# Varying a minibinder against a soft coral RGS protein

The target was regulator of G-protein signaling 13-like isoform X1 from Malacalcyonacea, possibly just one domain of it. The site was a mostly helical patch where hydrophobic and charged side chains lay side by side.

Target sequence: MRCNFLNHRGSHMGSRNSRVHSIENDRKRDVTHISPCCARWTLNFSANKQVAAGTFRPTSLEARQWATNFDALLADEYGLLIFEDFLKSQHCSENLSFWLDVEKYKKLKGEMRNFEARRIYESYISDKSPTEISIDSRARTSVEARMDQPNRDTFEEAQQQIYYLMKRDCLPRFLKSKQYQQLRCL

Starting minibinder, 63 residues: SLSPKTQQELRRILGAFGVVVRRKKPRRAAERIIARLARELRGARSVEQARDIAFRLLEEYLE

Here is the predicted structure of the unmutated complex.
Amino acid sequence: MRCNFLNHRGSHMGSRNSRVHSIENDRKRDVTHISPCCARWTLNFSANKQVAAGTFRPTSLEARQWATNFDALLADEYGLLIFEDFLKSQHCSENLSFWLDVEKYKKLKGEMRNFEARRIYESYISDKSPTEISIDSRARTSVEARMDQPNRDTFEEAQQQIYYLMKRDCLPRFLKSKQYQQLRCL
Amino acid sequence: SLSPKTQQELRRILGAFGVVVRRKKPRRAAERIIARLARELRGARSVEQARDIAFRLLEEYLE
């Protein structure tokens, strides 16, 4: 369904911002009222994750920010779900899975950290894994040097390389996808 | 049924769990704990679920 209304900004409850000069580009079809798509903002968008009831579909303005702010996409719970789905359809979701696993890993301590470090290594770093990620020998050596006593930074270099790989290669393709374009239009 | 990728990841979870448990427990106890994870993984439907099971057992036996 296409957006076919005025160039008002998308709104959240209570928003008062009214500056419009930044909307003149290809955003002429901004909606001034809640479309049926926006009315679904309280739905759980992934039954697999059982996301909290407060998970909302982003506004078109929020989705447009992802084009110039990859961190904003990675921080958005709904955005991550559709980005992951897109990458799965492209058979290249390993990079995002690794990146997310490292984010969770950084919060672990003790034996859970040791377990997760070994699992991440075997799943993504080992050259025998079908889901091996593309990192250079420097990042690989950095991981391997720390595997006996994993710490918070064990995967830091590798995670940084994968972040920029995704920003360079995956993000531009996602921004052309129907999943993204439908959000941007609304 | 689980995809080949998911089945491989479940095997990696079990392997990683085994490395950690064998370092901390006598052999007989370690094998019983590892066998328990192997049994519970038969019901797992995703990598995330399998990882959550492993965390719970690590907390139960090694915390």

The binder set its first and third helices against the target's helical stretch from Glu111 to Ser123 and nearby loop residues, including Leu108 and Pro130. Each round made one binder mutation in the working design, meaning the best variant so far. Nothing here was measured: every structure and outcome is a computed prediction.

1. With Glu59 changed to Phe, predicted binding stayed level. Both side chains rested against the target's Met112 from helix 3, so an aromatic ring apparently offered little beyond what glutamate's short carbon chain already supplied. Glu59 stayed.

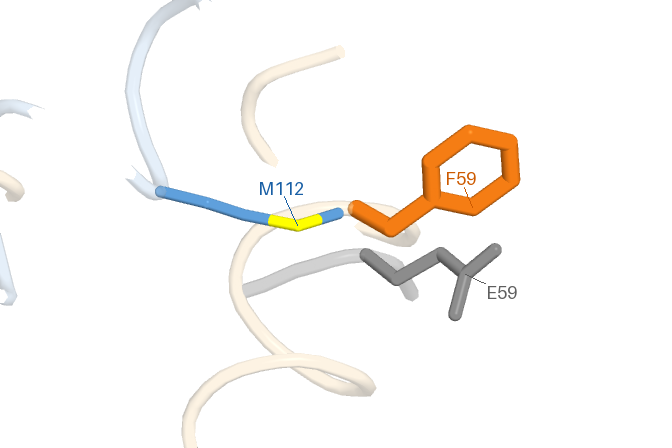
Glu59 to Phe beside target Met112, with the old side chain gray, the new one orange and target residues blue. Only one of the repeated predictions is pictured each time, with dashes for its possible hydrogen bonds; the description keeps to bonds found in a majority of the models.

2. Here Val20 to Phe lowered predicted binding sharply. From helix 1, valine had nestled among the target's Glu111, Asn114 and Phe115, whereas the variant could not be placed reliably. The ring was probably too large for that space, and valine was retained.

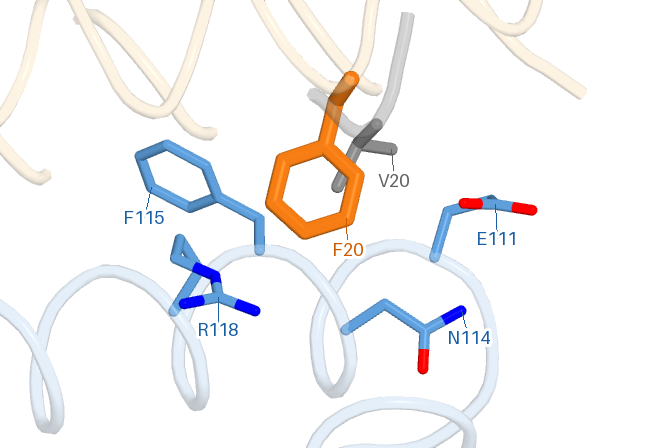
Val20 to Phe, with target Glu111, Asn114, Phe115 and Arg118.

3. The complex bearing Glu63 to Phe was predicted to be looser than with the working design. The binder's last residue had lacked a stable partner, and as phenylalanine it reached the target's Glu111. Meanwhile binder Phe55 lost touch with target Leu108, which may have cost more than the new contact returned. The mutation was dropped.

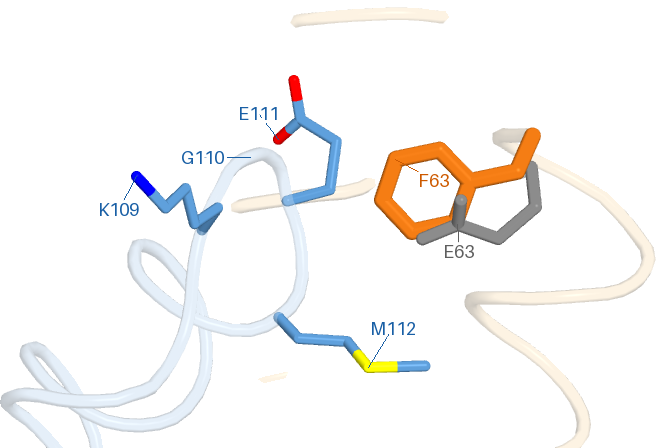
Glu63 to Phe, with target Lys109, Gly110, Glu111 and Met112.

4. Leu62 to Ser made no real difference to modelled complex formation. Leucine, late in helix 3, had leaned on the target's Glu111, which serine only grazed. Binder Val20 also lost Glu111, while binder Val19 gained target Arg118, perhaps balancing the losses. The working design kept leucine.

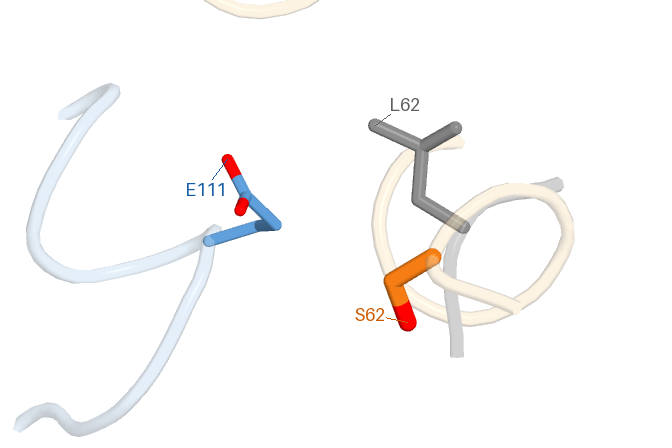
Leu62 to Ser beside target Glu111.

5. The Ala16 to Tyr variant performed far worse than the working design in the predictions. Alanine's methyl group had tucked against the target's Phe115, Arg118 and Arg119, and with tyrosine no convincing arrangement emerged. Helix 1 likely ran too close to the target here to admit a ring, and alanine stayed.

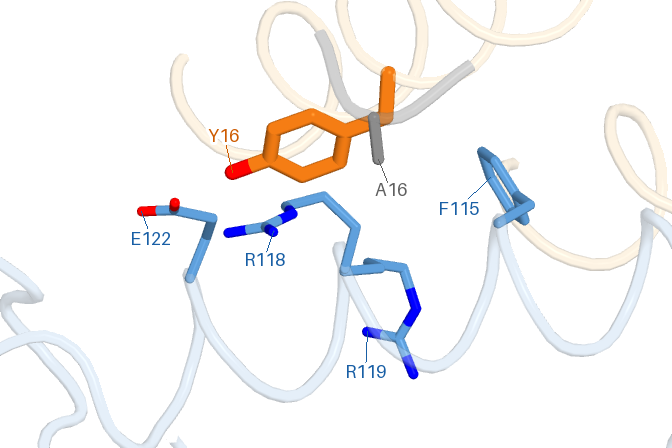
Ala16 to Tyr, with target Phe115, Arg118, Arg119 and Glu122.

6. Given Phe55 to Ser, computed binding dropped steeply. This helix 3 ring had spanned the target's Leu108, Met112 and Phe115, and without it the binder's position became uncertain. A small polar serine presumably could not cover that greasy surface. Phe55 remained.

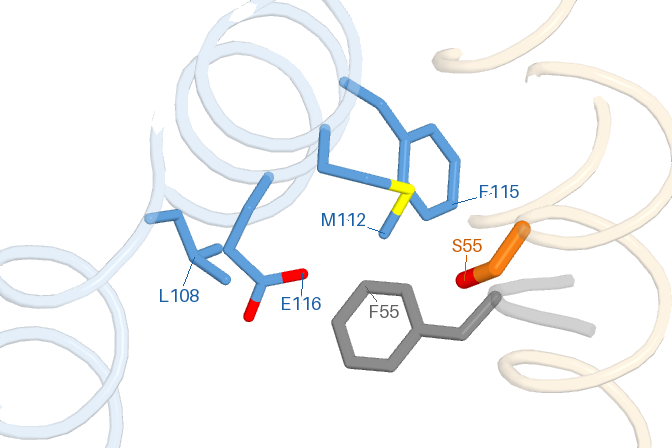
Phe55 to Ser, with target Leu108, Met112, Phe115 and Glu116.

7. Here Val47 to Ala raised predicted binding, and the variant became the working design. Neither side chain made lasting contact with the target from this helix 3 position. Binder Phe55 did pick up target Glu116, hinting that the helix settled differently, but the contacts gave no direct explanation.

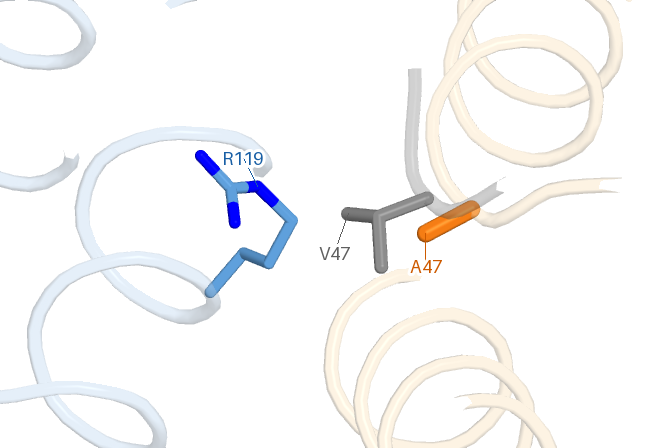
Val47 to Ala, shown with target Arg119.

8. With Leu58 to Phe, the modelled complex was likely much looser than before. Leucine on helix 3 had sat against the target's Phe115, but the variant found no dependable binding position. Both residues are hydrophobic, so the trouble was probably the ring's size and rigid shape. Leucine was kept.

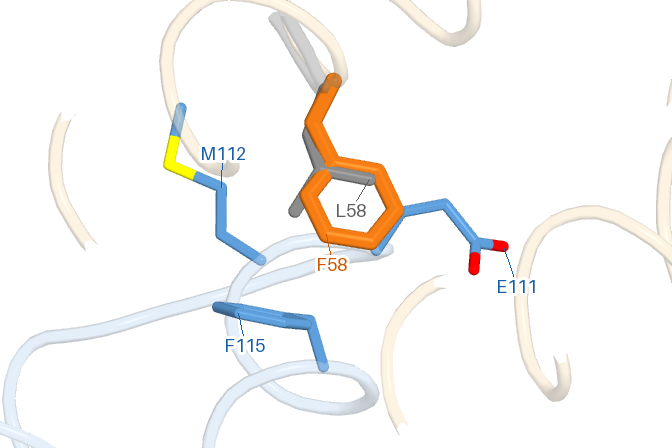
Leu58 to Phe, with target Glu111, Met112 and Phe115.

9. Val20 to Arg brought a large loss in predicted binding and was discarded. Arginine can pair with glutamate, yet valine's fit against the target's Glu111, Asn114 and Phe115 gave way to an ill-defined complex. Together with round 2, this suggested that the position tolerated bulk poorly, whether aromatic or charged.

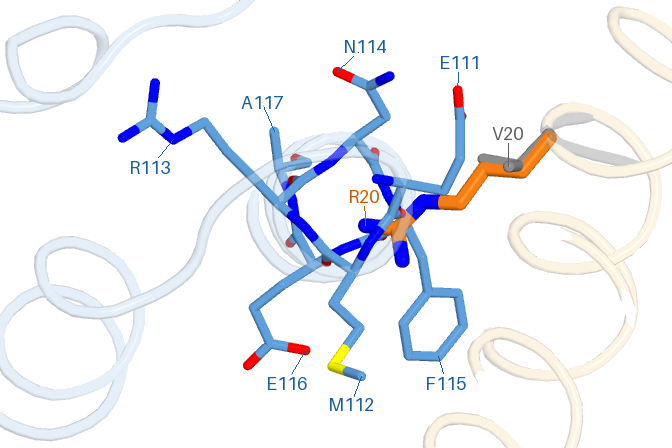
Val20 to Arg laid onto the earlier design's pose, with target residues Glu111 through Ala117.

10. Ala16 to Tyr, now in the Ala47 background, was predicted to perform far worse than the working design. Alanine had still touched the target's Phe115, Arg118 and Arg119, and tyrosine again left the binder without a clear placement. The apparent crowding had not eased, so Ala16 stayed.

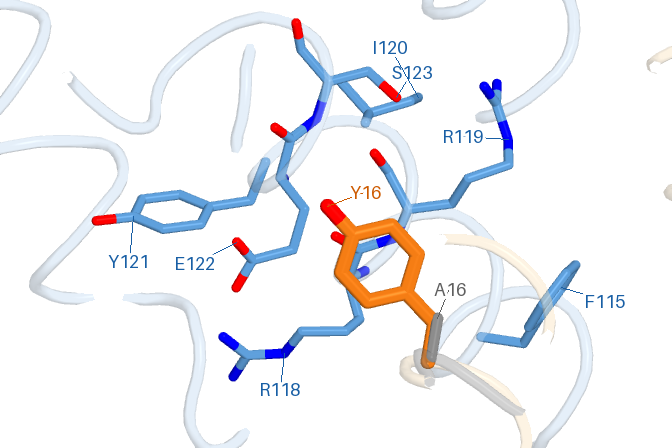
Ala16 to Tyr laid onto the earlier design's pose, with target residues including Phe115, Arg118, Arg119 and Glu122.

11. With Arg51 changed to Met, predicted binding rose. On helix 3, arginine had formed a salt bridge with the target's Asp101, but it also pressed against the like-charged target Arg119. Methionine gave up the bridge, kept touching Arg119 and reached target Phe115, while binder Phe55 let go of target Glu116. Less repulsion and more hydrophobic contact plausibly outweighed the losses. Met51 joined the working design.

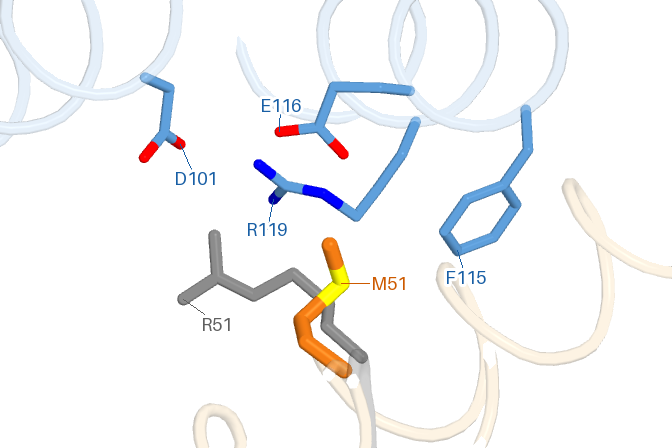
Arg51 to Met, with target Asp101, Phe115, Glu116 and Arg119.

12. Here Phe17 to Ala greatly lowered computed binding. Alanine on helix 1 still touched the target's Phe115, but a methyl group buries much less surface than a ring, and it may also have supported the binder's own fold less well. Binder Arg12 lost its hydrogen bond to target Ser129 too. Phe17 was retained.

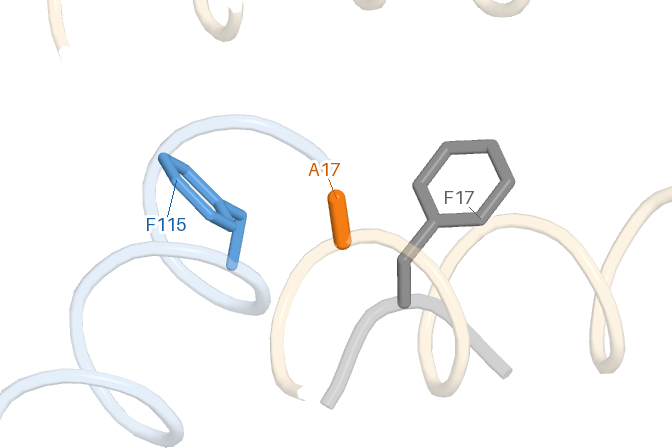
Phe17 to Ala beside target Phe115.

13. The complex bearing Arg12 to Ile was predicted to be tighter, and the mutation was carried forward. Arginine on helix 1 had touched the target's Ser123 and hydrogen-bonded to its Ser129. Isoleucine instead lay against target Arg119 and Glu122. As at position 51, an uncharged hydrophobic residue seemed to suit the surroundings of Arg119, since even charged side chains have carbon stems to rest on.

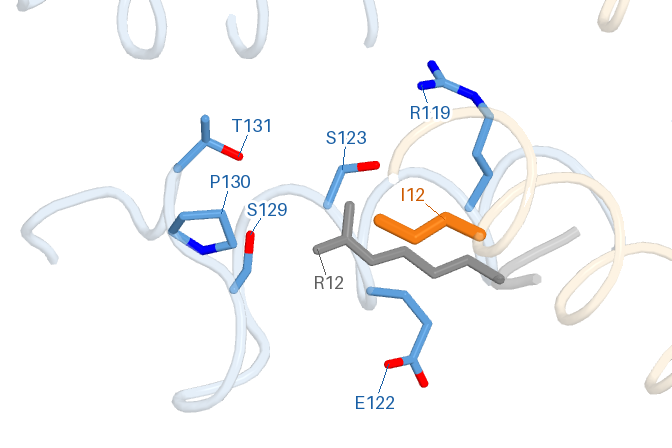
Arg12 to Ile, with target residues including Arg119, Glu122, Ser123 and Ser129.

14. Arg23 to Lys had no clear consequence for predicted binding. The helix 1 arginine had donated a hydrogen bond to the backbone of target Asp148, which the shorter lysine scarcely reached. That bond may have been worth little, or a new contact between binder Ile12 and target Ser123 may have compensated. Arg23 stayed.

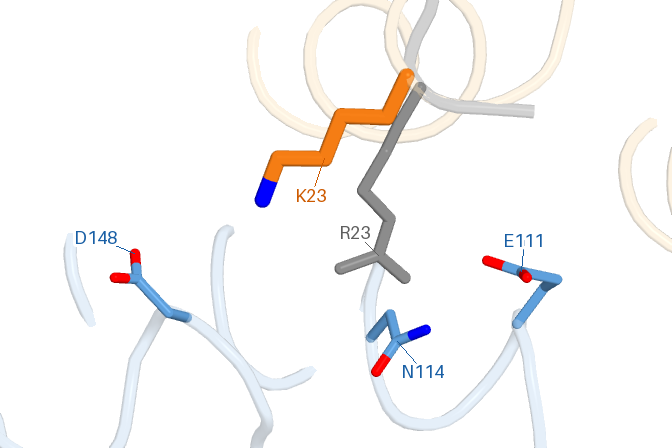
Arg23 to Lys, with target Glu111, Asn114 and Asp148.

15. The Ala47 to Ser variant was computed to perform on par with the working design, which kept alanine. Neither residue held a steady contact with the target. With round 7, this suggested that being smaller than valine mattered more here than polarity.

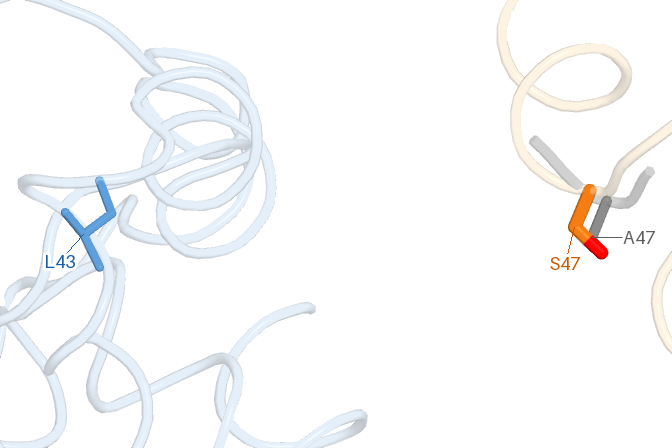
Ala47 to Ser, shown with target Leu43.

16. Given Asp52 to Asn, expected binding stayed level. This helix 3 position did not engage the target consistently in either form, which may be why removing its charge mattered little. Binder Glu59 slipped off target Met112 at no evident cost. The mutation was not adopted.

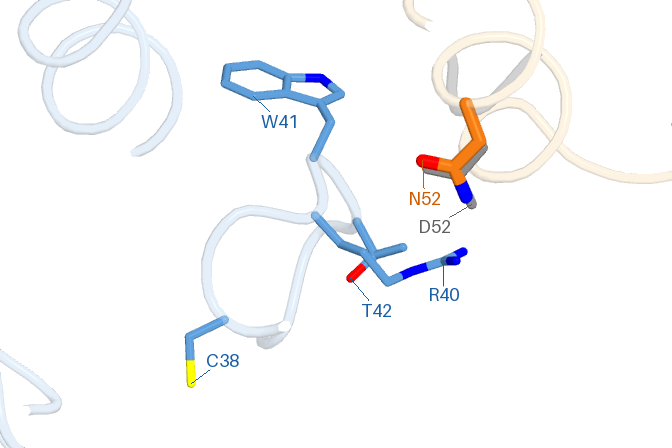
Asp52 to Asn, with target Cys38, Arg40, Trp41 and Thr42.

17. Here Glu59 to Leu kept predicted binding steady, and glutamate remained. Leucine met the target's Met112 just as glutamate and phenylalanine had, suggesting a tolerant position. Elsewhere, binder Gln8 lost target Pro130, and binder Arg23 came near the like-charged target Arg118.

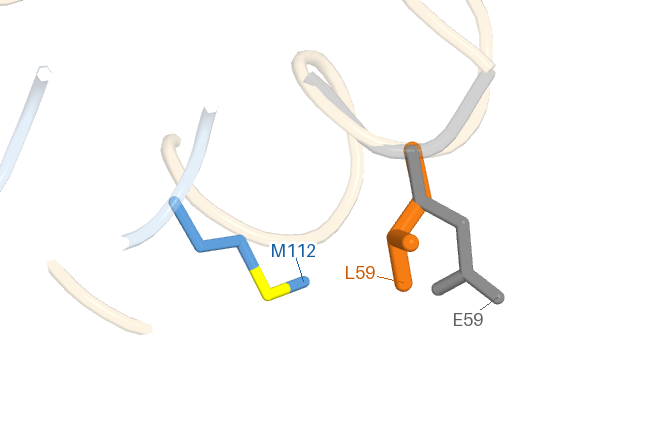
Glu59 to Leu beside target Met112.

The best design overall was the one from round 13, which combined Val47 to Ala, Arg51 to Met and Arg12 to Ile. It was predicted to bind far better than the start, and its interface was modelled with confidence.

Final sequence: SLSPKTQQELRIILGAFGVVVRRKKPRRAAERIIARLARELRGARSAEQAMDIAFRLLEEYLE

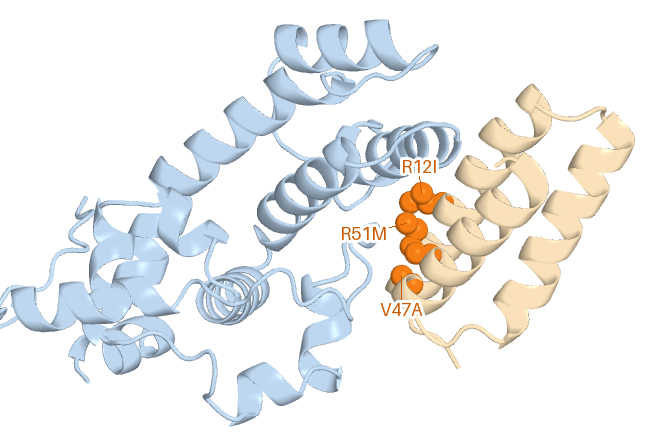
The whole final complex, with the target pale blue, the binder pale orange and the side chains that differ from the start (Ile12, Ala47 and Met51) as orange spheres.

For this target, the predictions favored a closely fitted hydrophobic cradle around its Phe115. The binder built it from Ile13, Ala16, Phe17 and Val20 on helix 1 and Met51, Ala54, Phe55 and Leu58 on helix 3, although Ile13 and Ala54 were never varied. Size appeared decisive: small side chains at 16 and 20, large rings at 17 and 55, and leucine over phenylalanine at 58.

Near the target's Arg119, the predictions preferred uncharged hydrophobic residues to arginine at binder positions 12 and 51, even at the price of a hydrogen bond or salt bridge. They also favored a small residue at 47, while 23, 52, 59 and 62 tolerated the changes tried. The changes they argued against were adding bulk at 16, 20 or 58, shrinking the rings at 17 or 55, and putting phenylalanine at the binder's C-terminus.